# Substitutions in a nanobody modelled against a RelE/ParE family toxin

The target is a type II toxin-antitoxin system RelE/ParE family toxin from Phaeodactylibacter: MVKKYKVRITPKARQDLSQIVQYLRRSESNTVATNVKRGIMEAIGRLETYPESHEAFKEISTEQVVFRRMLKWEYKIVYTVDKEELVVLVVKIYHSHQRQEEIIDELKS

The starting binder is a nanobody (VHH), numbered sequentially along its chain: EVQLVESGGGLVQAGGSLRLSCVASGINLSRSALAWYRQPPGNERDWVATILSKIIQYADSVKGRFTVSRDNAKNTLYLQMNSLEPEDTATYYCWDQYHDIWGQGTLVTVSS

Modelled complex:
């Protein structure tokens, strides 16, 4: 009995990904940028099953809403799971070299 | 059934402020992922802000000028718009990301 979740990405998270891709296109190559975008989107797509298998991001979670964080290469993907609506919502994508305190402050703002 | 009804739009001079409301029914705002969008005349809908739990996200064009808040007792989402500019002229919609439900919109006109 494997529940399938509808995976959605917020406009801000889509913007995060676009910014990552644009940076890589300029600093590396179109090929690298395309491959990274594809890999991140594939990792996000896999959240349709077993989305609660990744580490809870307790610093931004509440009793009512638990956020989780998944790692793909050097990128962290922050998302939440609504078990009643069977929806996964990706809210932030960032490079793991960014300071966690800055990411938490941005998410809480 | 989820329903969203926006209100508070109107005509305001540049530099002014308005507060929009989105009254929700059929959902629990404390667990919901709601967003504000706006559609300028003749253009596509643009994202303005998202609120989910304690997380609030803003489009760069409105950050620092617009503030999202909610009143869970009234099941109402607010958009406080300060320092309005003519380019903020649009129909403003609230959107429930989980149910894919849109309100009917409220028109904001900012005159110079």
């Amino acid at each position: 009995m494997v529940k399938k979740y509808k995976v959605r990405i917020t406009p801000k998270a889509r913007q995060d990904l676009s910014q990552i891709v644009q940076y890589l296109r300029r600093s590396e190559s179109n090929t690298v940028a395309t491959n990274v975008k594809r890999g991140i989107m594939e990792a996000i797509g896999r959240l349709e099953t077993y989305p609660e298998s990744h580490e809870a991001f307790k610093e931004i979670s509440t009793e009512q809403v638990v956020f989780r964080r998944m790692l793909k290469w050097e990128y962290k993907i922050v998302y939440t799971v609504d078990k009643e609506e069977l929806v996964v919502l990706v809210v932030k994508i960032y490079h793991s070299h960014q300071r966690q305190e800055e990411i938490i402050d941005e998410l809480k703002s | 059934e989820v329903q969203l009804v926006e209100s508070g739009g109107g005509l305001v001079q540049a530099g002014g402020s308005l507060r929009l409301s989105c009254v929700a029914s059929g959902i629990n705002l404390s667990r919901s992922a709601l967003a504000w969008y706006r559609q300028p005349p003749g253009n596509e809908r643009d994202w303005v802000a998202t609120i989910l739990s304690k997380i609030i996200q803003y489009a760069d064009s409105v950050k620092g000028r617009f503030t999202v808040s909610r009143d869970n007792a009234k099941n109402t989402l607010y958009l406080q718009m300060n320092s309005l500019e003519p380019e903020d002229t649009a129909t403003y919609y609230c959107w429930d990301q989980y149910h894919d439900i849109w309100g009917q919109g409220t028109l904001v006109t900012v005159s110079s």

The site spans target strands (R8, T80, D82, V87, L89, V91), loops (T10, T62, Q64, V65, F67, E84, E85) and helices (P11, K12, L107). The nanobody's CDR1 initially meets Q64 and E84, CDR2 covers the region around F67, CDR3 lies along D82 to L89, and framework W47 rests on P11 and K12.

Every structure and binding outcome described here is computed, not measured. Each mutant is built on and compared with the incumbent, the best design so far. Substituted positions are always the nanobody's.

## I55->V

I55->V leaves the modelled interaction essentially unchanged. Valine keeps this CDR2 position against target F67 and L107, and binder L52 gains contact with V65. The starting design remains the incumbent.

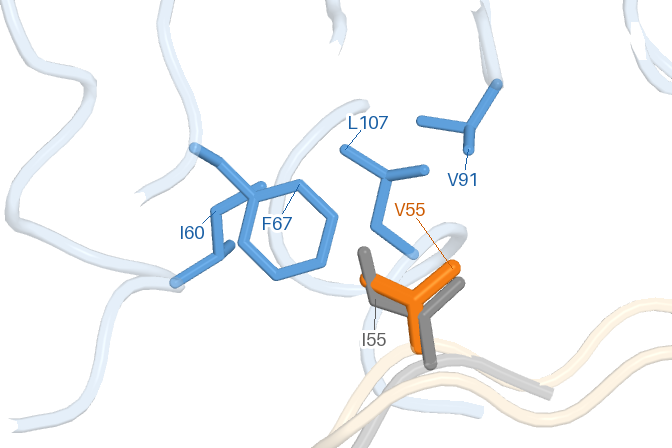
I55->V beside target F67 and L107, with the old side chain gray, the new one orange and target residues blue. The close-ups each come from a single predicted structure, whose polar contacts are dashed; some don't hold up in repeat predictions, and the text doesn't count them.

## I55->S

I55->S is predicted to be severely damaging, and no reliable pose emerges. Small, polar serine presumably cannot replace isoleucine's hydrophobic packing against target F67 and L107.

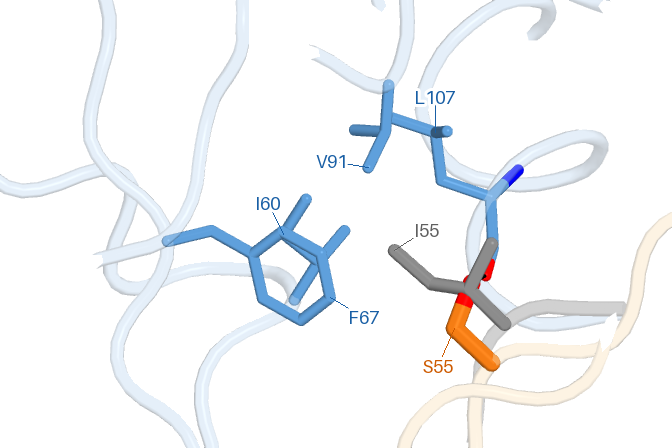
I55->S with target F67, V91 and L107.

## L52->K + S53->Y + Y98->V

L52->K + S53->Y + Y98->V underperforms badly in silico, with no dependable placement. It puts a charge where leucine touched target F67 and T80, adds bulk beside V65, and removes the CDR3 ring that covered V87 and L89. Any of these could be responsible.

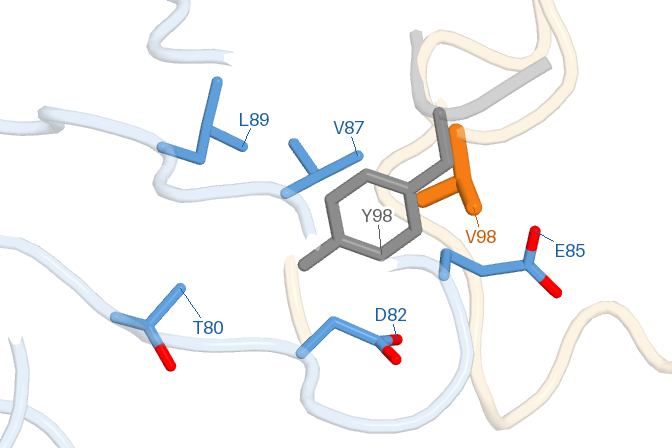
Y98->V with target D82, E85, V87 and L89.

## I56->L + Y58->G

I56->L + Y58->G is predicted to be tolerated, without benefit, and is not kept. Both original CDR2 residues only graze the target's C-terminal end. Leucine forms backbone hydrogen bonds with L107 and S109, while glycine makes no lasting contact, suggesting that the tyrosine contributed little.

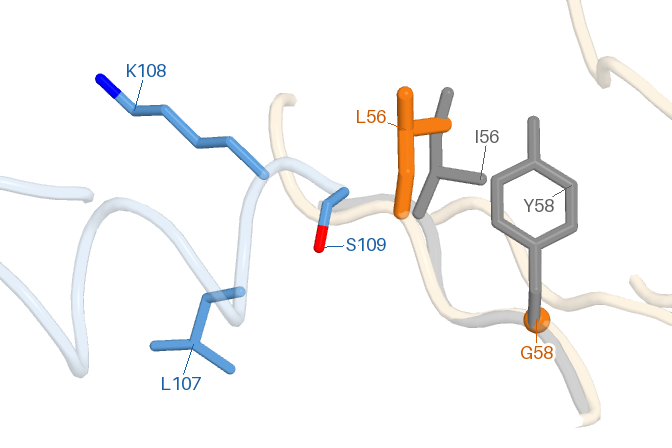
I56->L + Y58->G with target L107, K108 and S109.

## T50->E + I55->D

With T50->E + I55->D, the modelled interaction gets much weaker and the pose becomes uncertain. Binder T50 had no steady contact to lose. Aspartate against hydrophobic target F67 and L107 is a likely problem, although the glutamate may contribute.

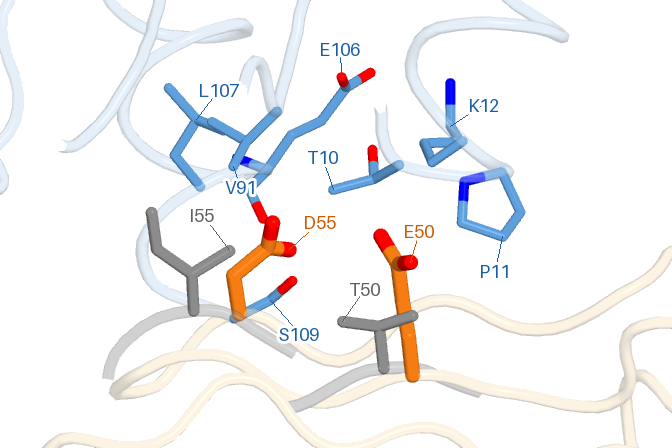
T50->E + I55->D with target P11, K12, V91 and L107.

## I55->K

I55->K underperforms by a wide margin in silico and yields no trustworthy pose. Despite its long aliphatic stem, lysine brings a charge to target F67 and L107, a surface that appears to want a nonpolar partner.

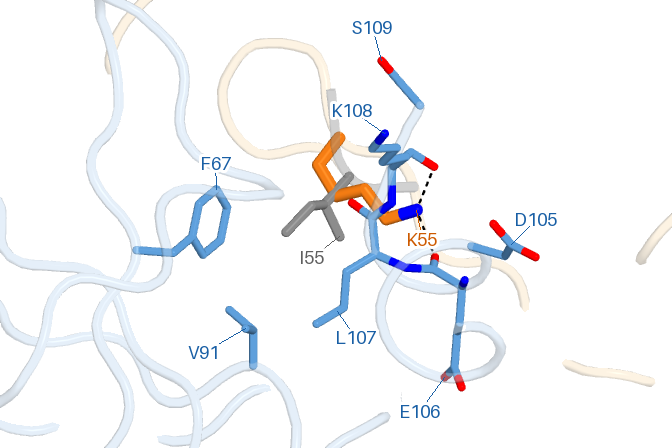
I55->K with target F67, V91 and L107.

## R31->K + L52->Y + Y98->F

R31->K + L52->Y + Y98->F outperforms the starting design in silico and becomes the incumbent. The pose shifts, and the CDR1 salt bridge at position 31 moves from target E84 to E85. Y52 leaves leucine's partners, F67 and T80, to lie against L89 and D82, hydrogen bonding to the latter. F98 touches R8 and V87 and bonds to R8 through its backbone.

Binder Q97 gains a hydrogen bond to the target's I9 backbone, while binder S30 and S53 lose their contacts. Tyrosine's ring and hydroxyl plausibly suit a mixed nonpolar and acidic surface, but no substitution can be credited alone.

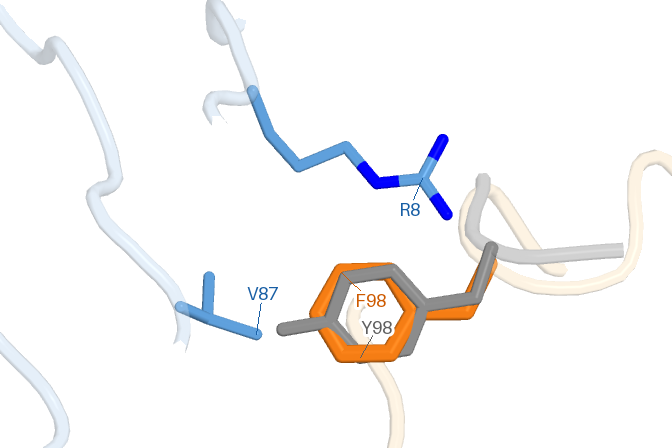
Y98->F with target R8 and V87.

## K54->M + Q57->N + Q97->E

K54->M + Q57->N + Q97->E performs about as well as the incumbent in silico and is not adopted. In a shifted pose, position 54 leaves target Q64 and V65 for I60, L107 and K108. The shorter N57 bonds to the L107 backbone instead of T10 and V91, and E97 trades the I9 hydrogen bond for a backbone bond to R8. Binder Y52 gains packing but loses its bond to D82, and K31 loses its salt bridge, so gains and losses may cancel.

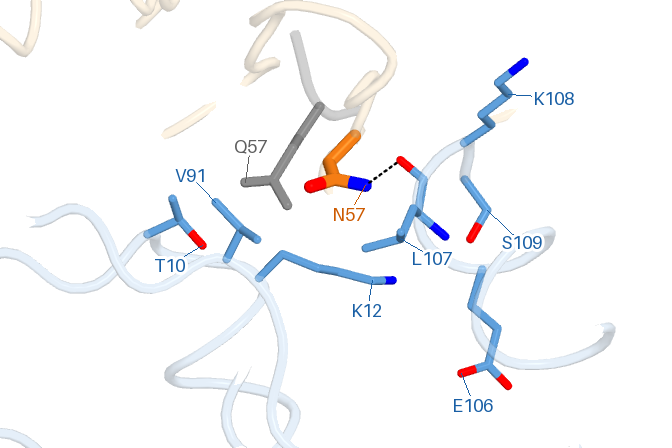
Q57->N with target T10, K12, V91 and L107.

## S53->R + I56->K

S53->R + I56->K is predicted to be neutral and is set aside. Where serine had no steady contact, arginine forms a salt bridge with target D82 and a hydrogen bond to the Q64 backbone. Binder Y52 loses its hold on D82, however, so the arginine may merely replace one partner with another. Position 56 still only brushes target S109.

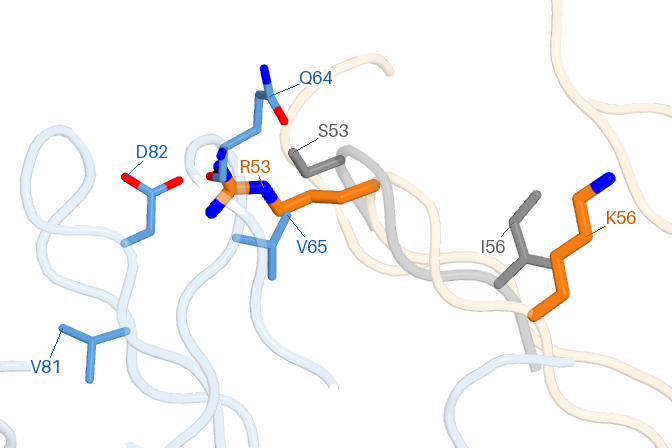
S53->R + I56->K with target Q64, V65 and D82.

## I55->H + W95->M + Q97->F

I55->H + W95->M + Q97->F is predicted to be highly damaging, leaving no credible pose. Histidine brings polarity to target V65, F67 and T80, and phenylalanine cannot reproduce glutamine's bond to the I9 backbone. Binder W95 hardly touches the target but might support CDR3. Their separate effects are unresolved.

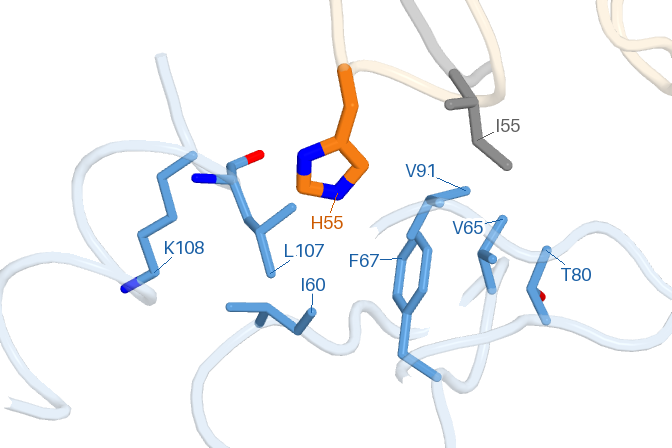
I55->H with target V65, F67 and T80.

## Q57->R

Q57->R alone makes the modelled interaction far weaker, and the nanobody cannot be placed reliably. Glutamine hydrogen bonds to target T10 and the V91 backbone while lying against K12. Arginine is probably too long for this arrangement, and its positive charge may clash with that of K12.

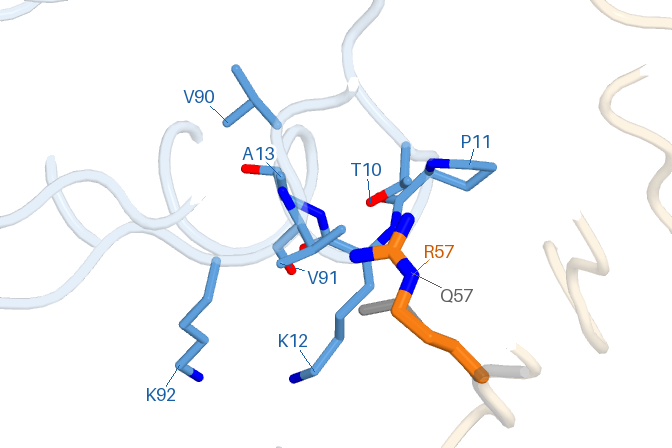
Q57->R with target T10, K12 and V91.

## K54->F + H99->R

K54->F + H99->R underperforms markedly in silico. The pose shifts as F54 moves from target Q64 and V65 to I60, L107 and K108. In CDR3, the previously unengaged position 99 gains a salt bridge to E85, but binder K31 loses its own and W47 leaves target K12. M54 reached the same patch without penalty, so that move alone does not explain the loss.

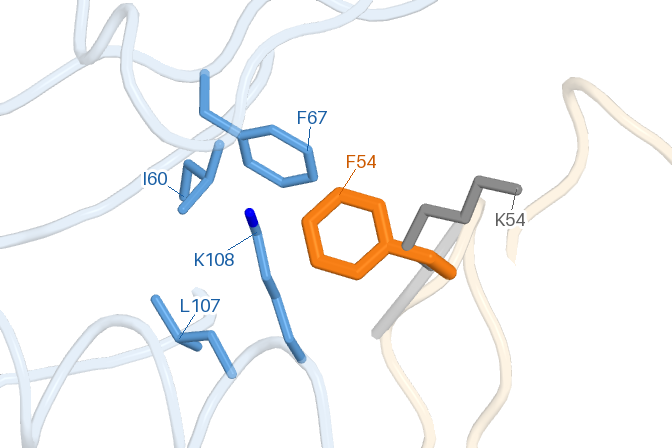
K54->F with target I60, F67, L107 and K108.

## T50->R + I56->T

T50->R + I56->T is predicted to be very damaging, with no well-defined pose. The original residues only skim target P11 and S109, so lost contacts explain little. Since position 56 has accepted leucine and lysine, a bulky, charged arginine near P11 is the likelier cause.

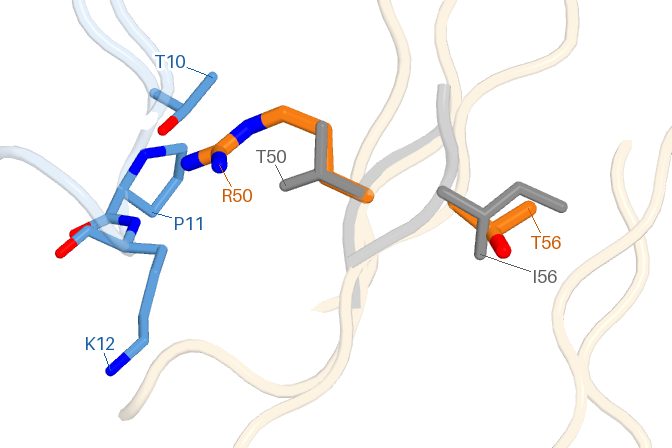
T50->R + I56->T with target T10, P11 and K12.

## I55->V

I55->V, now in the background containing Y52, outperforms the incumbent in silico and replaces it. Valine keeps target F67 but gives up V65 and T80, while binder Y52 gains V87. These contacts do not clearly explain the gain. The same substitution was neutral in the starting design, so its value evidently depends on its surroundings.

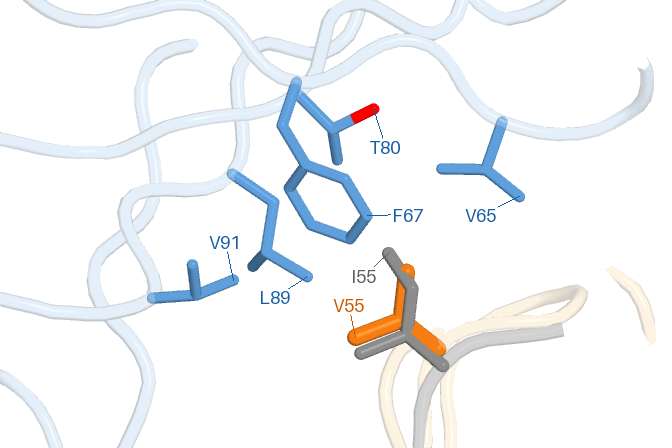
I55->V with target V65, F67 and T80.

## K54->F + Q97->I

K54->F + Q97->I makes the modelled interaction much weaker. The pose shifts, with F54 moving from target Q64 and V65 to T62 and F67. I97 contacts R8 but lacks glutamine's bond to I9, and binder Y52 loses D82. New contacts, including a salt bridge from binder K31 to E84, apparently fail to compensate. Both mutants carrying F54 fare poorly, although neither isolates it.

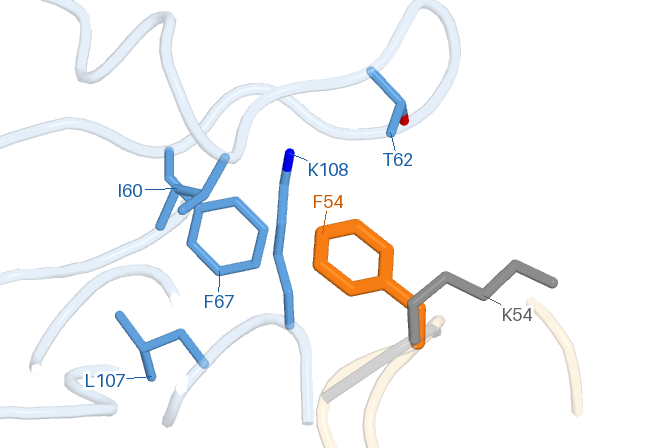
K54->F with target T62, F67 and L107.

## K54->E + V55->F

K54->E + V55->F is predicted to be advantageous and becomes the incumbent. E54 hydrogen bonds to target T62 and lies against T62 and Q64, where lysine touched Q64 and V65. F55 extends valine's contact with F67 to V91 and L107, plausibly filling this hydrophobic patch more completely.

Binder K31 gains a salt bridge to E84, Y52 exchanges V87 for V65 and T80, and F98 loses packing on R8. The credit belongs to the pair of substitutions.

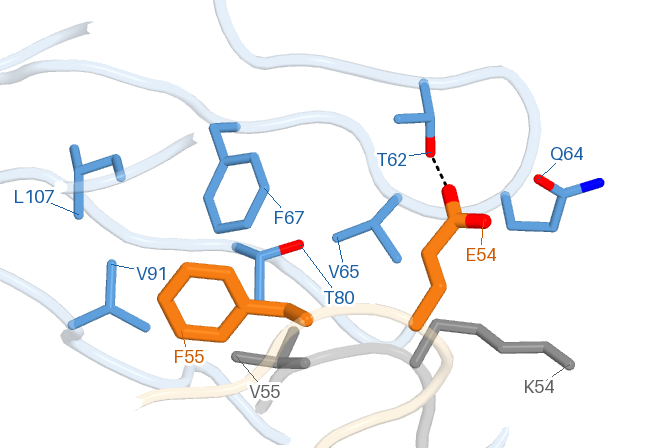
K54->E + V55->F with target T62, Q64, F67, V91 and L107.

## A33->V + S53->V + F55->Y

A33->V + S53->V + F55->Y falls far below the incumbent in silico. Little changes locally: position 33 in CDR1 still touches target L89, V53 settles against V65, and Y55 keeps phenylalanine's partners. Elsewhere, binder Y52 loses V65, Q57 its bond to T10, and F98 its contact with D82. A hydroxyl in the hydrophobic patch or crowding by the valines could be responsible.

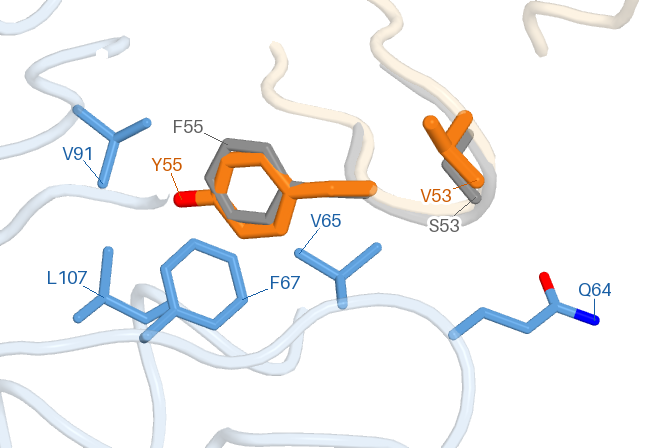
S53->V + F55->Y with target V65, F67, V91 and L107.

## K31->Q + T50->I + Y52->K

K31->Q + T50->I + Y52->K is predicted to be severely damaging and gives no convincing pose. It removes the charge paired with target E84, enlarges the side chain near P11, and discards the ring spanning V65, T80, D82 and L89. Lysine could pair with D82 but probably cannot replace that packing, though its effect is not isolated.

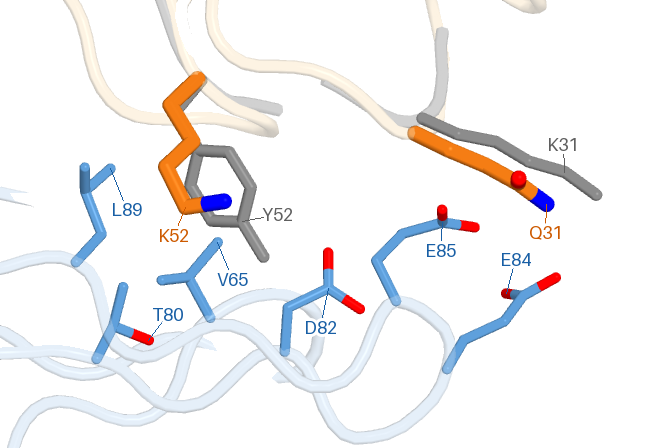
K31->Q + Y52->K with target T80, D82, E84 and L89.

## A33->N + Q57->N

Under A33->N + Q57->N, the modelled interaction weakens sharply and no pose is reliable. N33 places a polar amide against target L89, and N57 may fall short of T10 and V91. An earlier mutant tolerated N57 in a different pose, which casts suspicion on N33 without settling the matter.

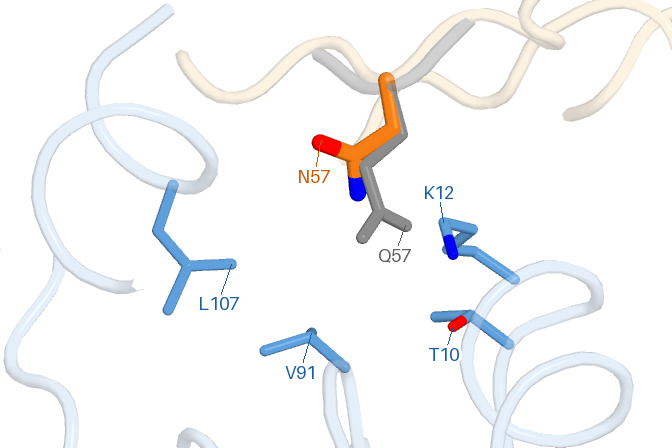
Q57->N with target T10, K12 and V91.

## What the target wants from a binder

The best design carries R31->K + L52->Y + K54->E + I55->F + Y98->F. It far outperforms the starting nanobody in silico and has a confidently predicted interface.

Its sequence is: EVQLVESGGGLVQAGGSLRLSCVASGINLSKSALAWYRQPPGNERDWVATIYSEFIQYADSVKGRFTVSRDNAKNTLYLQMNSLEPEDTATYYCWDQFHDIWGQGTLVTVSS

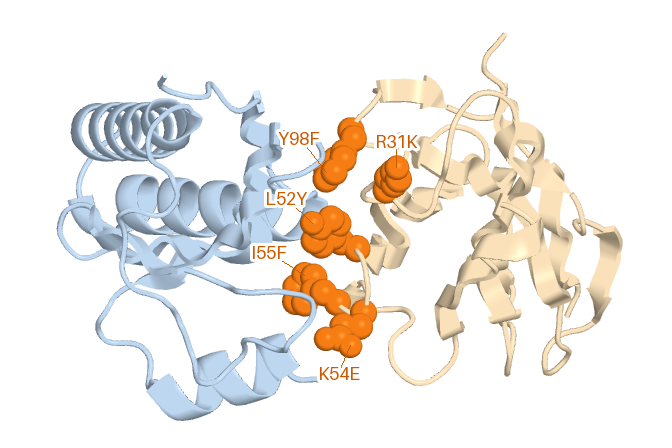
The final complex, with the target pale blue, the binder pale orange and side chains that differ from the start as orange spheres.

The predictions favor a hydrophobic residue at binder position 55, with phenylalanine covering target F67, V91 and L107 in the best design. Nearby, they favor tyrosine at 52, which combines packing on V65, T80 and L89 with a hydrogen bond to D82. Binder F98 lies across D82, E85 and V87, small A33 meets L89, and framework Y37 and W47 cover P11.

Around this packing, the favored polar contacts run from binder K31 to target E84, from E54 to T62, from Q57 to T10 and the V91 backbone, and from Q97 to R8 and the I9 backbone.

The clearest things to avoid, according to the predictions, are serine or lysine at 55 and arginine at 57. Combined substitutions also caution against other polar residues at 55, lysine at 52, phenylalanine at 54, and larger residues at 33 and 50. Position 56 appears more permissive, and a new salt bridge offers no predicted gain in the mutants where it displaces an existing partner.